# Nanobody replacements against the ribonuclease P protein component

A loop serine of the bacterial ribonuclease P protein component, the target here, offered both its side chain and its backbone as hydrogen-bond partners to the starting nanobody. All structures and outcomes below were computed, and no affinity was measured.

Target: MLAKDIKLSRKDNIREIIEKGTEIRSSYFVIKISPSDSDHTKFAVVVSSKISKKAVERNKLRRRIYEIIRLNLNKFSIEPAEKIVILTRSRAISASYKTLENELIKIL

Starting nanobody: EVQLVESGGGLVQAGGSLGLSCSASGLTDSIKVMGWYRQAPGKQREFVARIWRQGVALYADTVKGRFTISRDNAKNTVYLQMNSLKPEDTAVYYCSSDLIGGGKYWGQGTLVTVSS

Numbering runs sequentially along each chain. Each design was made from, and compared with, the best so far, called the reference, which was initially the starting nanobody.

## Val33Ser/Asp98Thr

The binder's Val33 (CDR1) grazed target Ser77, while Asp98 (CDR3) packed against that serine and hydrogen-bonded to it. Predicted affinity fell sharply. Thr98 kept only the packing and Ser33 had no steady contact, so these small polar residues apparently held the loop less well.

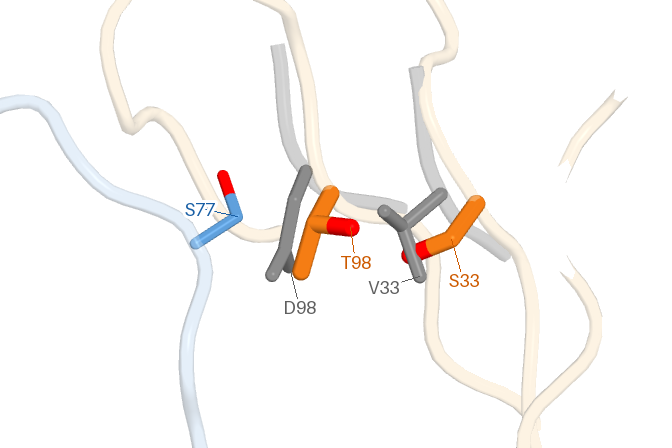
Val33Ser/Asp98Thr beside target Ser77, with old side chains gray, new ones orange and target residues blue. In every panel, a dashed line is a polar contact in that particular model; the description keeps to bonds found in a majority of the models.

## Arg50Asn/Leu58Phe

In CDR2, Arg50 bonded to the backbone of target Ser77 and Glu79 and formed a salt bridge with Glu82; Leu58 packed against target Pro35 and Glu82. The predicted effect was strongly negative, and no reliable pose emerged. Asparagine probably lacked the reach and charge for this acidic loop.

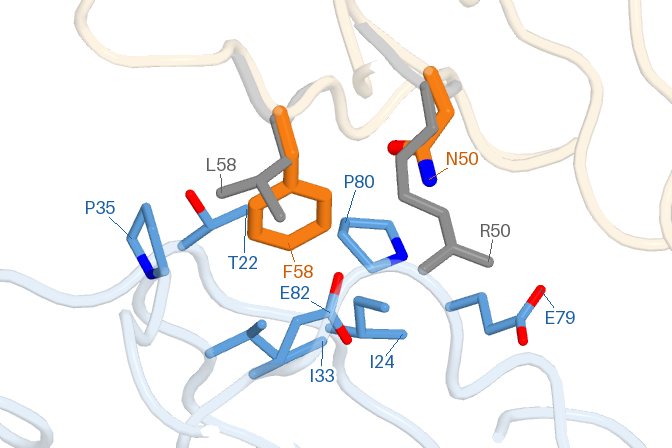
Arg50Asn/Leu58Phe laid onto the reference pose, near target Pro35, Glu79 and Glu82.

## Leu58Met/Ile100Lys

Leu58 rested on target Pro35 and Glu82, and Ile100 (CDR3) on target Lys106. This design was predicted to bind much more weakly. Met58 additionally reached target Ile33, but Lys100 found no steady partner, perhaps repelled by the target's lysine.

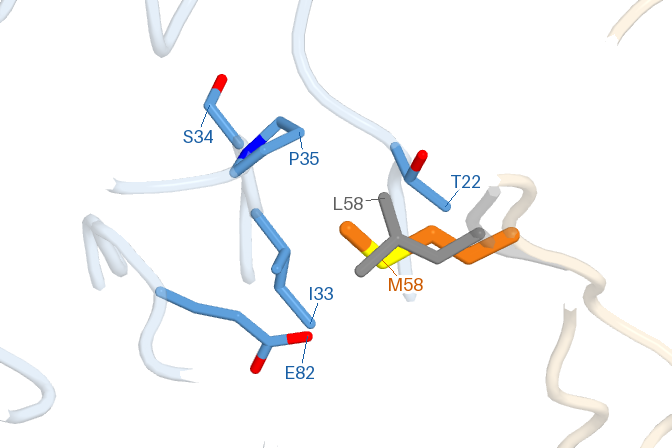
Leu58Met near target Ile33, Pro35 and Glu82.

## Ala57Leu/Leu58Thr

Ala57 (CDR2) brushed target Thr22, next door to Leu58 and its contacts with target Pro35 and Glu82. Predicted affinity fell. Leu57 added little, and Thr58, seemingly too short, only skimmed Glu82. The binder's Trp52 also lost its backbone bond to target Ile107.

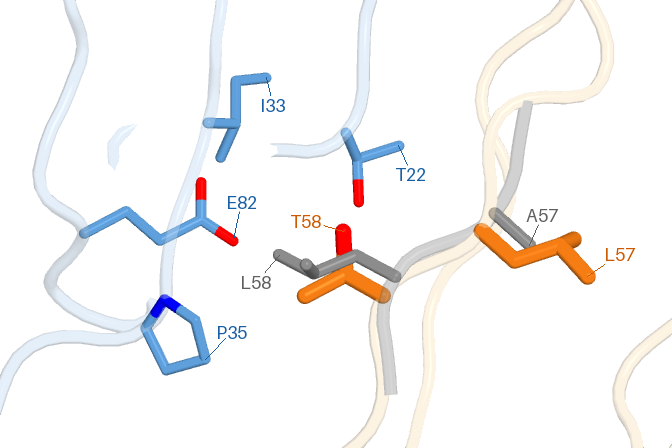
Ala57Leu/Leu58Thr near target Thr22, Pro35 and Glu82.

## Lys32Leu/Tyr59Ile

Lys32 (CDR1) bonded to the backbone of target Lys75 and Ile105 and packed against Leu108; Tyr59 (CDR2) hardly met target Pro35. The pair was predicted to be very harmful, leaving no dependable pose. Leucine's side chain cannot donate hydrogen bonds, a plausible cause.

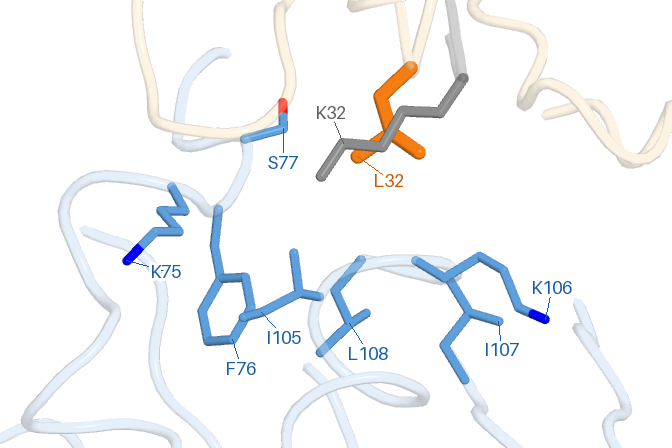
Lys32Leu near target Lys75, Ile105 and Leu108.

## Lys32Arg/Asp98Tyr

Here Lys32, with its two backbone partners, changed alongside Asp98, which held target Ser77. Predicted affinity dropped steeply. Arg32 made neither of lysine's bonds, and Tyr98 engaged target Ile78 and Glu79 instead of Ser77. Bonds from the binder's Arg50 and Trp52 were lost too, suggesting that the larger residues shifted the pose.

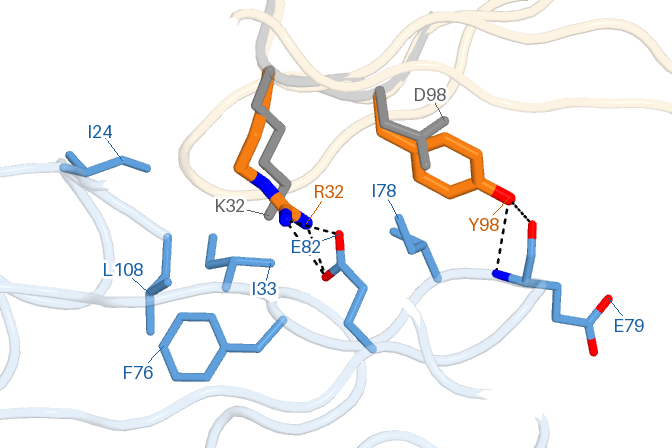
Lys32Arg/Asp98Tyr near target Phe76, Ile78, Glu79 and Leu108, with the old binder laid onto the new pose.

## Ala57Val/Leu58Pro

Ala57 lay at the edge of target Thr22, and Leu58 covered target Pro35 and Glu82. Much weaker binding was predicted. Val57 remained marginal, Pro58 scarcely reached Glu82, and Trp52 again lost its bond to target Ile107. Proline may also have distorted the binder's strand.

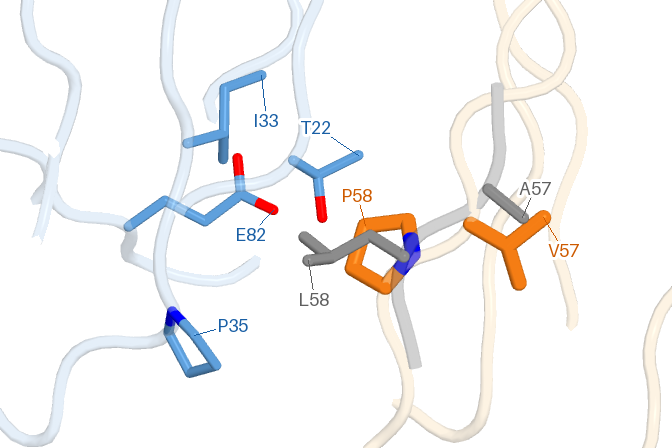
Ala57Val/Leu58Pro near target Thr22, Pro35 and Glu82.

## Asp98Phe/Gly101Asn

Asp98 bonded to target Ser77, while Gly101 (CDR3) lightly touched target Lys75 and Ile105. The predicted effect was negative. Phe98 packed on Ser77 without bonding, and Asn101 only grazed Lys75. A new salt bridge from binder Lys104 to target Glu79 apparently did not compensate.

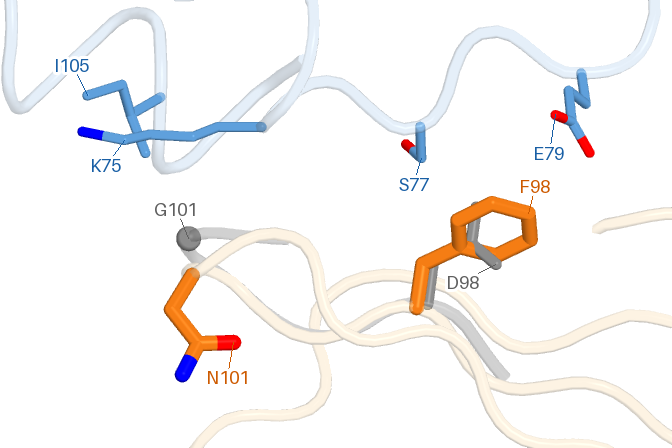
Asp98Phe/Gly101Asn near target Lys75, Ser77, Glu79 and Ile105.

## Ile100Leu/Gly102Arg

Ile100 leaned on target Lys106, and Gly102 (CDR3) skirted target Asn74 and Lys75. Predicted affinity fell a long way, with no trustworthy pose. A bulky positive arginine may have been poorly suited to these lysine neighbors.

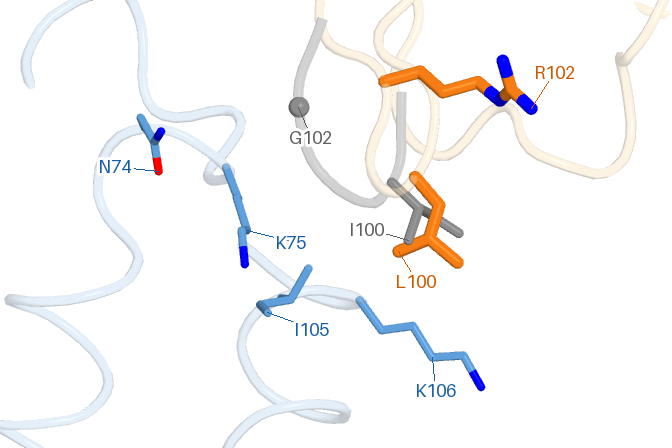
Ile100Leu/Gly102Arg near target Asn74, Lys75 and Lys106.

## Ala57Leu/Ile100Phe

Ala57 had little contact with target Thr22, whereas Ile100 packed against target Lys106. The replacements were predicted to be very harmful, and the pose became uncertain. Leu57 had appeared earlier with a pose intact, which casts some suspicion on the bulk of Phe100.

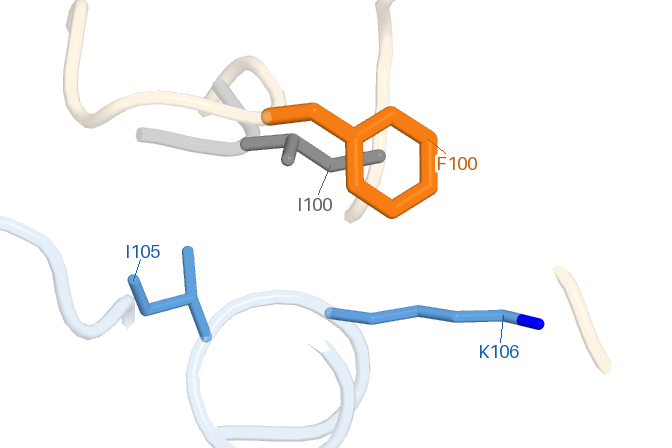
Ile100Phe near target Ile105 and Lys106.

## Asp98Ala/Gly101Gln

Asp98 gripped target Ser77, and Gly101 passed close to target Lys75 and Ile105. The design was predicted to bind far more weakly. Ala98 scarcely reached the serine and Gln101 made no lasting contact. Alanine was probably too small to cover the loop.

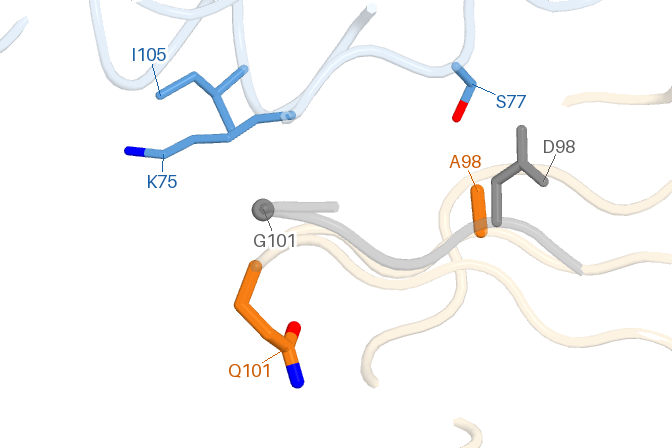
Asp98Ala/Gly101Gln near target Lys75, Ser77 and Ile105.

## Lys32Leu/Gly101Arg

Both Lys32 and Gly101 faced target Lys75 and Ile105, the lysine bonding to their backbone and the glycine just touching. The predicted effect was severely negative. No reliable pose emerged, as with the earlier Leu32 design, again implicating the missing lysine bonds.

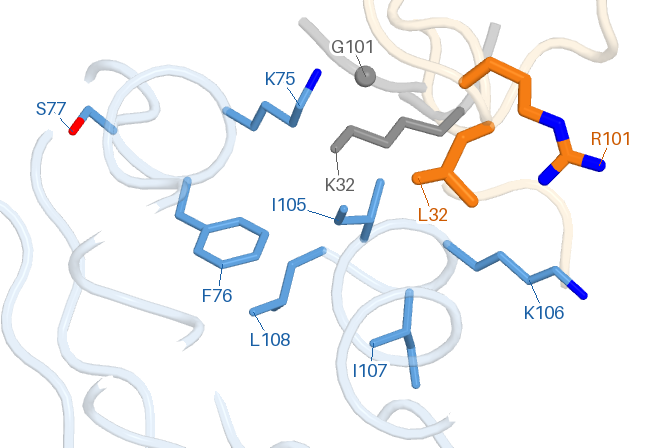
Lys32Leu/Gly101Arg near target Lys75, Ile105 and Leu108.

## Arg50Lys/Asp98Ile

Arg50 bonded to the target's loop backbone and Glu82, and Asp98 to target Ser77. Predicted affinity rose, and this design became the reference. Lys50 kept the backbone bonds and salt bridge and added a bond to the Ser77 side chain. Ile98 and the unchanged Val33 both packed against that serine. Lysine seemingly took over aspartate's bonding role, allowing a nonpolar residue at 98, though neither replacement was tried alone.

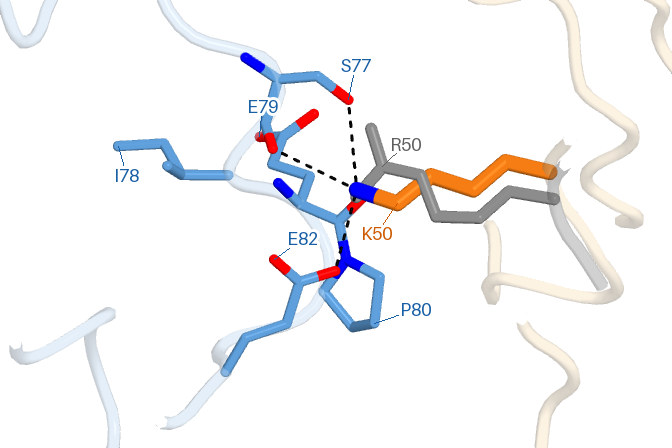
Arg50Lys near target Ser77, Glu79 and Glu82.

## Lys50Gly/Gly102Asp

The new reference's Lys50 held target Ser77, Glu79 and Glu82, while Gly102 brushed target Asn74 and Lys75. Predicted affinity plunged, and no convincing pose remained. Glycine removed every side-chain interaction at 50, the likeliest explanation.

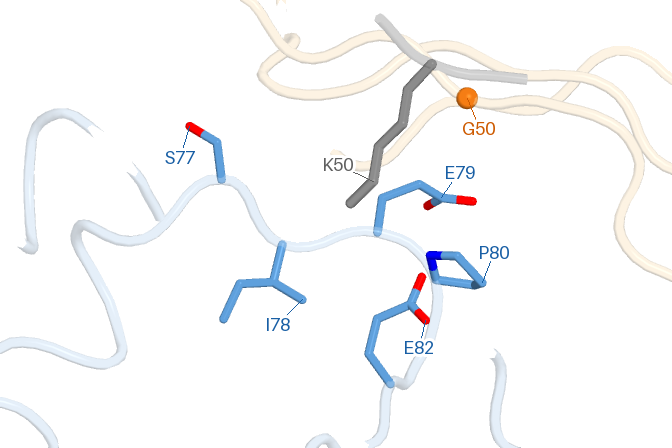
Lys50Gly near target Ser77, Glu79 and Glu82.

## Val33Leu/Lys50Arg

Val33 now packed on target Ser77, to which Lys50 bonded through both backbone and side chain. The predicted effect was strongly negative. Leu33 only grazed the serine, and Arg50 lost the Ser77 backbone bond while keeping the others. The larger pair may have crowded the loop.

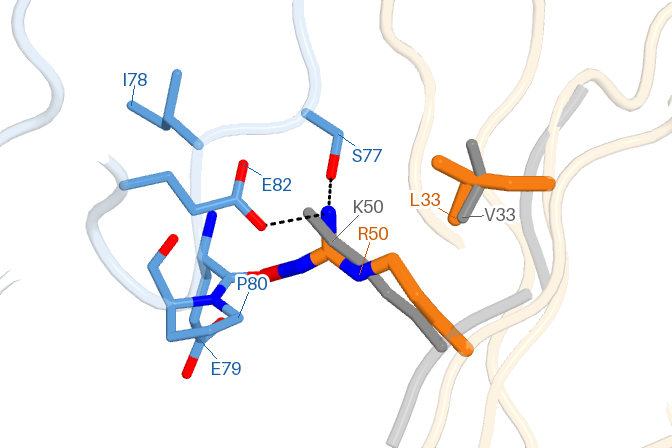
Val33Leu/Lys50Arg near target Ser77, Glu79 and Glu82.

## Val56Ile/Ile100Leu

Val56 (CDR2) packed against target Ile24, and Ile100 against target Lys106. These conservative replacements were predicted to be harmful. Both new residues kept the same partners, so the contacts did not explain the result.

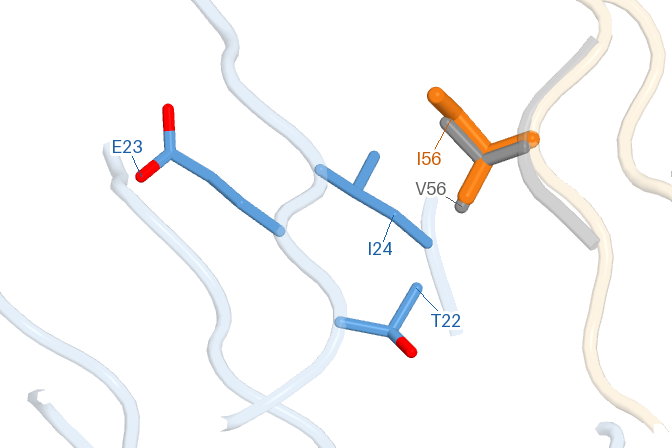
Val56Ile near target Thr22, Glu23 and Ile24.

## Lys50Glu/Leu58Lys

Lys50 formed a salt bridge with target Glu82, on which Leu58 packed. Binding was predicted to be far weaker, without a credible pose. Glu50 probably repelled the acidic loop, and a positive charge at 58 did not rescue it.

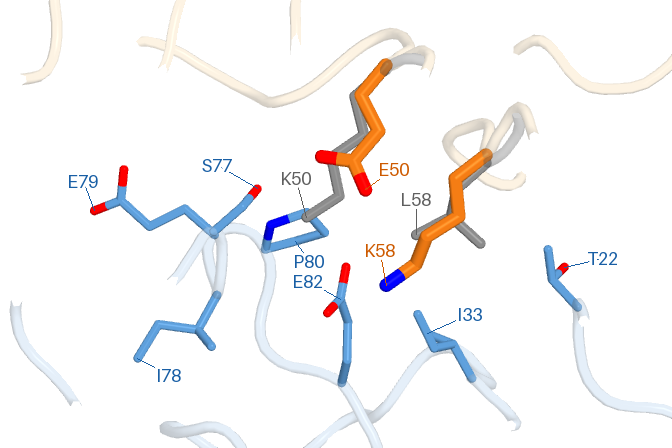
Lys50Glu/Leu58Lys laid onto the reference pose, near target Ser77, Glu79 and Glu82.

## Val56Met/Gly102Asn

Val56 sat on target Ile24, and Gly102 at the fringe of target Asn74 and Lys75. Predicted affinity fell substantially. Met56 added packing on target Thr22, while Asn102 had no steady contact. The contacts offered little explanation, although CDR3 may have needed glycine's flexibility.

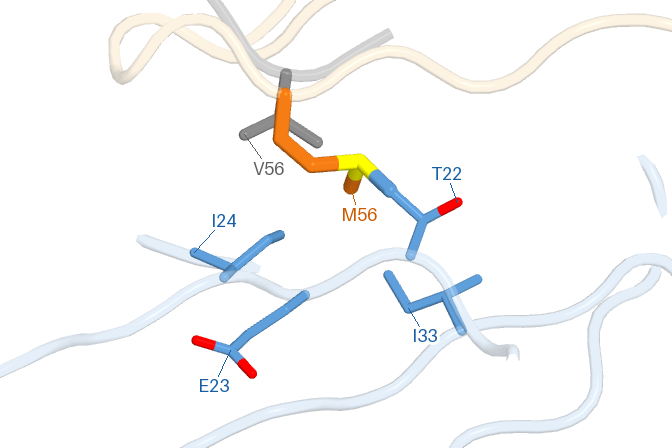
Val56Met near target Thr22, Ile24 and Ile33.

## Trp52Arg/Ile98Leu

Trp52 (CDR2) packed against target Ile24 and Ile33 and bonded to the Ile107 backbone; Ile98 packed on target Ser77. This design was predicted to bind more tightly and became the reference.

Arg52 kept the Ile33 and Ile107 contacts and added backbone bonds to target Ser77 and Leu108, plus a salt bridge with Glu82. Leu98 still packed on Ser77. Binder Gln54 picked up target Ile24, while binder Tyr37 lost its backbone bond to target Glu79. Arginine's several hydrogen-bond donors likely suited this cluster of acceptors, but its share cannot be separated from that of Leu98.

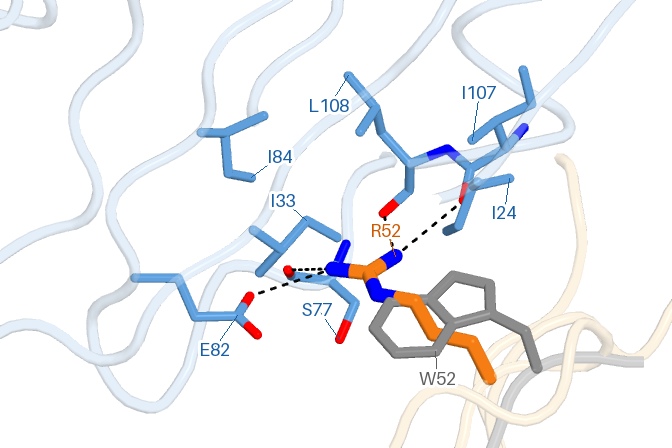
Trp52Arg near target Ile33, Ser77, Glu82, Ile107 and Leu108.

## The resulting nanobody

The best design overall carried Arg50Lys/Trp52Arg/Asp98Leu. It was predicted to bind more tightly than the starting nanobody, with a confidently modelled interface.

Final nanobody: EVQLVESGGGLVQAGGSLGLSCSASGLTDSIKVMGWYRQAPGKQREFVAKIRRQGVALYADTVKGRFTISRDNAKNTVYLQMNSLKPEDTAVYYCSSLLIGGGKYWGQGTLVTVSS

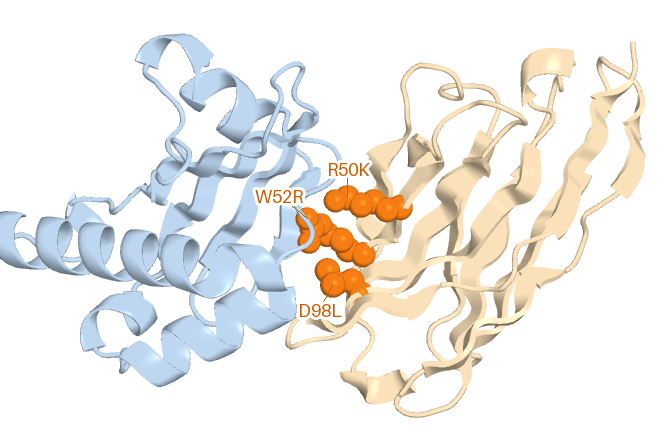
The whole final complex, with the target pale blue, the binder pale orange and side chains that differ from the start as orange spheres.

## What this target wants from a binder

The predictions favored long, positive side chains that donate hydrogen bonds to the target's backbone. Binder Lys50 and Arg52 converged on target Ser77 and Glu82, while Lys32 held the backbone of target Lys75 and Ile105. Shape seemed to matter as well as charge, since arginine did not reproduce lysine's bonds at 32.

Around these anchors, they favored medium-sized aliphatic residues: Val33 and Leu98 on target Ser77, Val56 on Thr22 and Ile24, Leu58 on Pro35, Pro80 and Glu82, and Ile100 on Lys106.

They disfavored removing or reversing the charge at binder position 50, replacing Lys32 or Leu58, placing alanine or an aromatic at 98, and adding side chains at Gly101 or Gly102. Because every design carried two replacements, these single-position preferences remain inferences.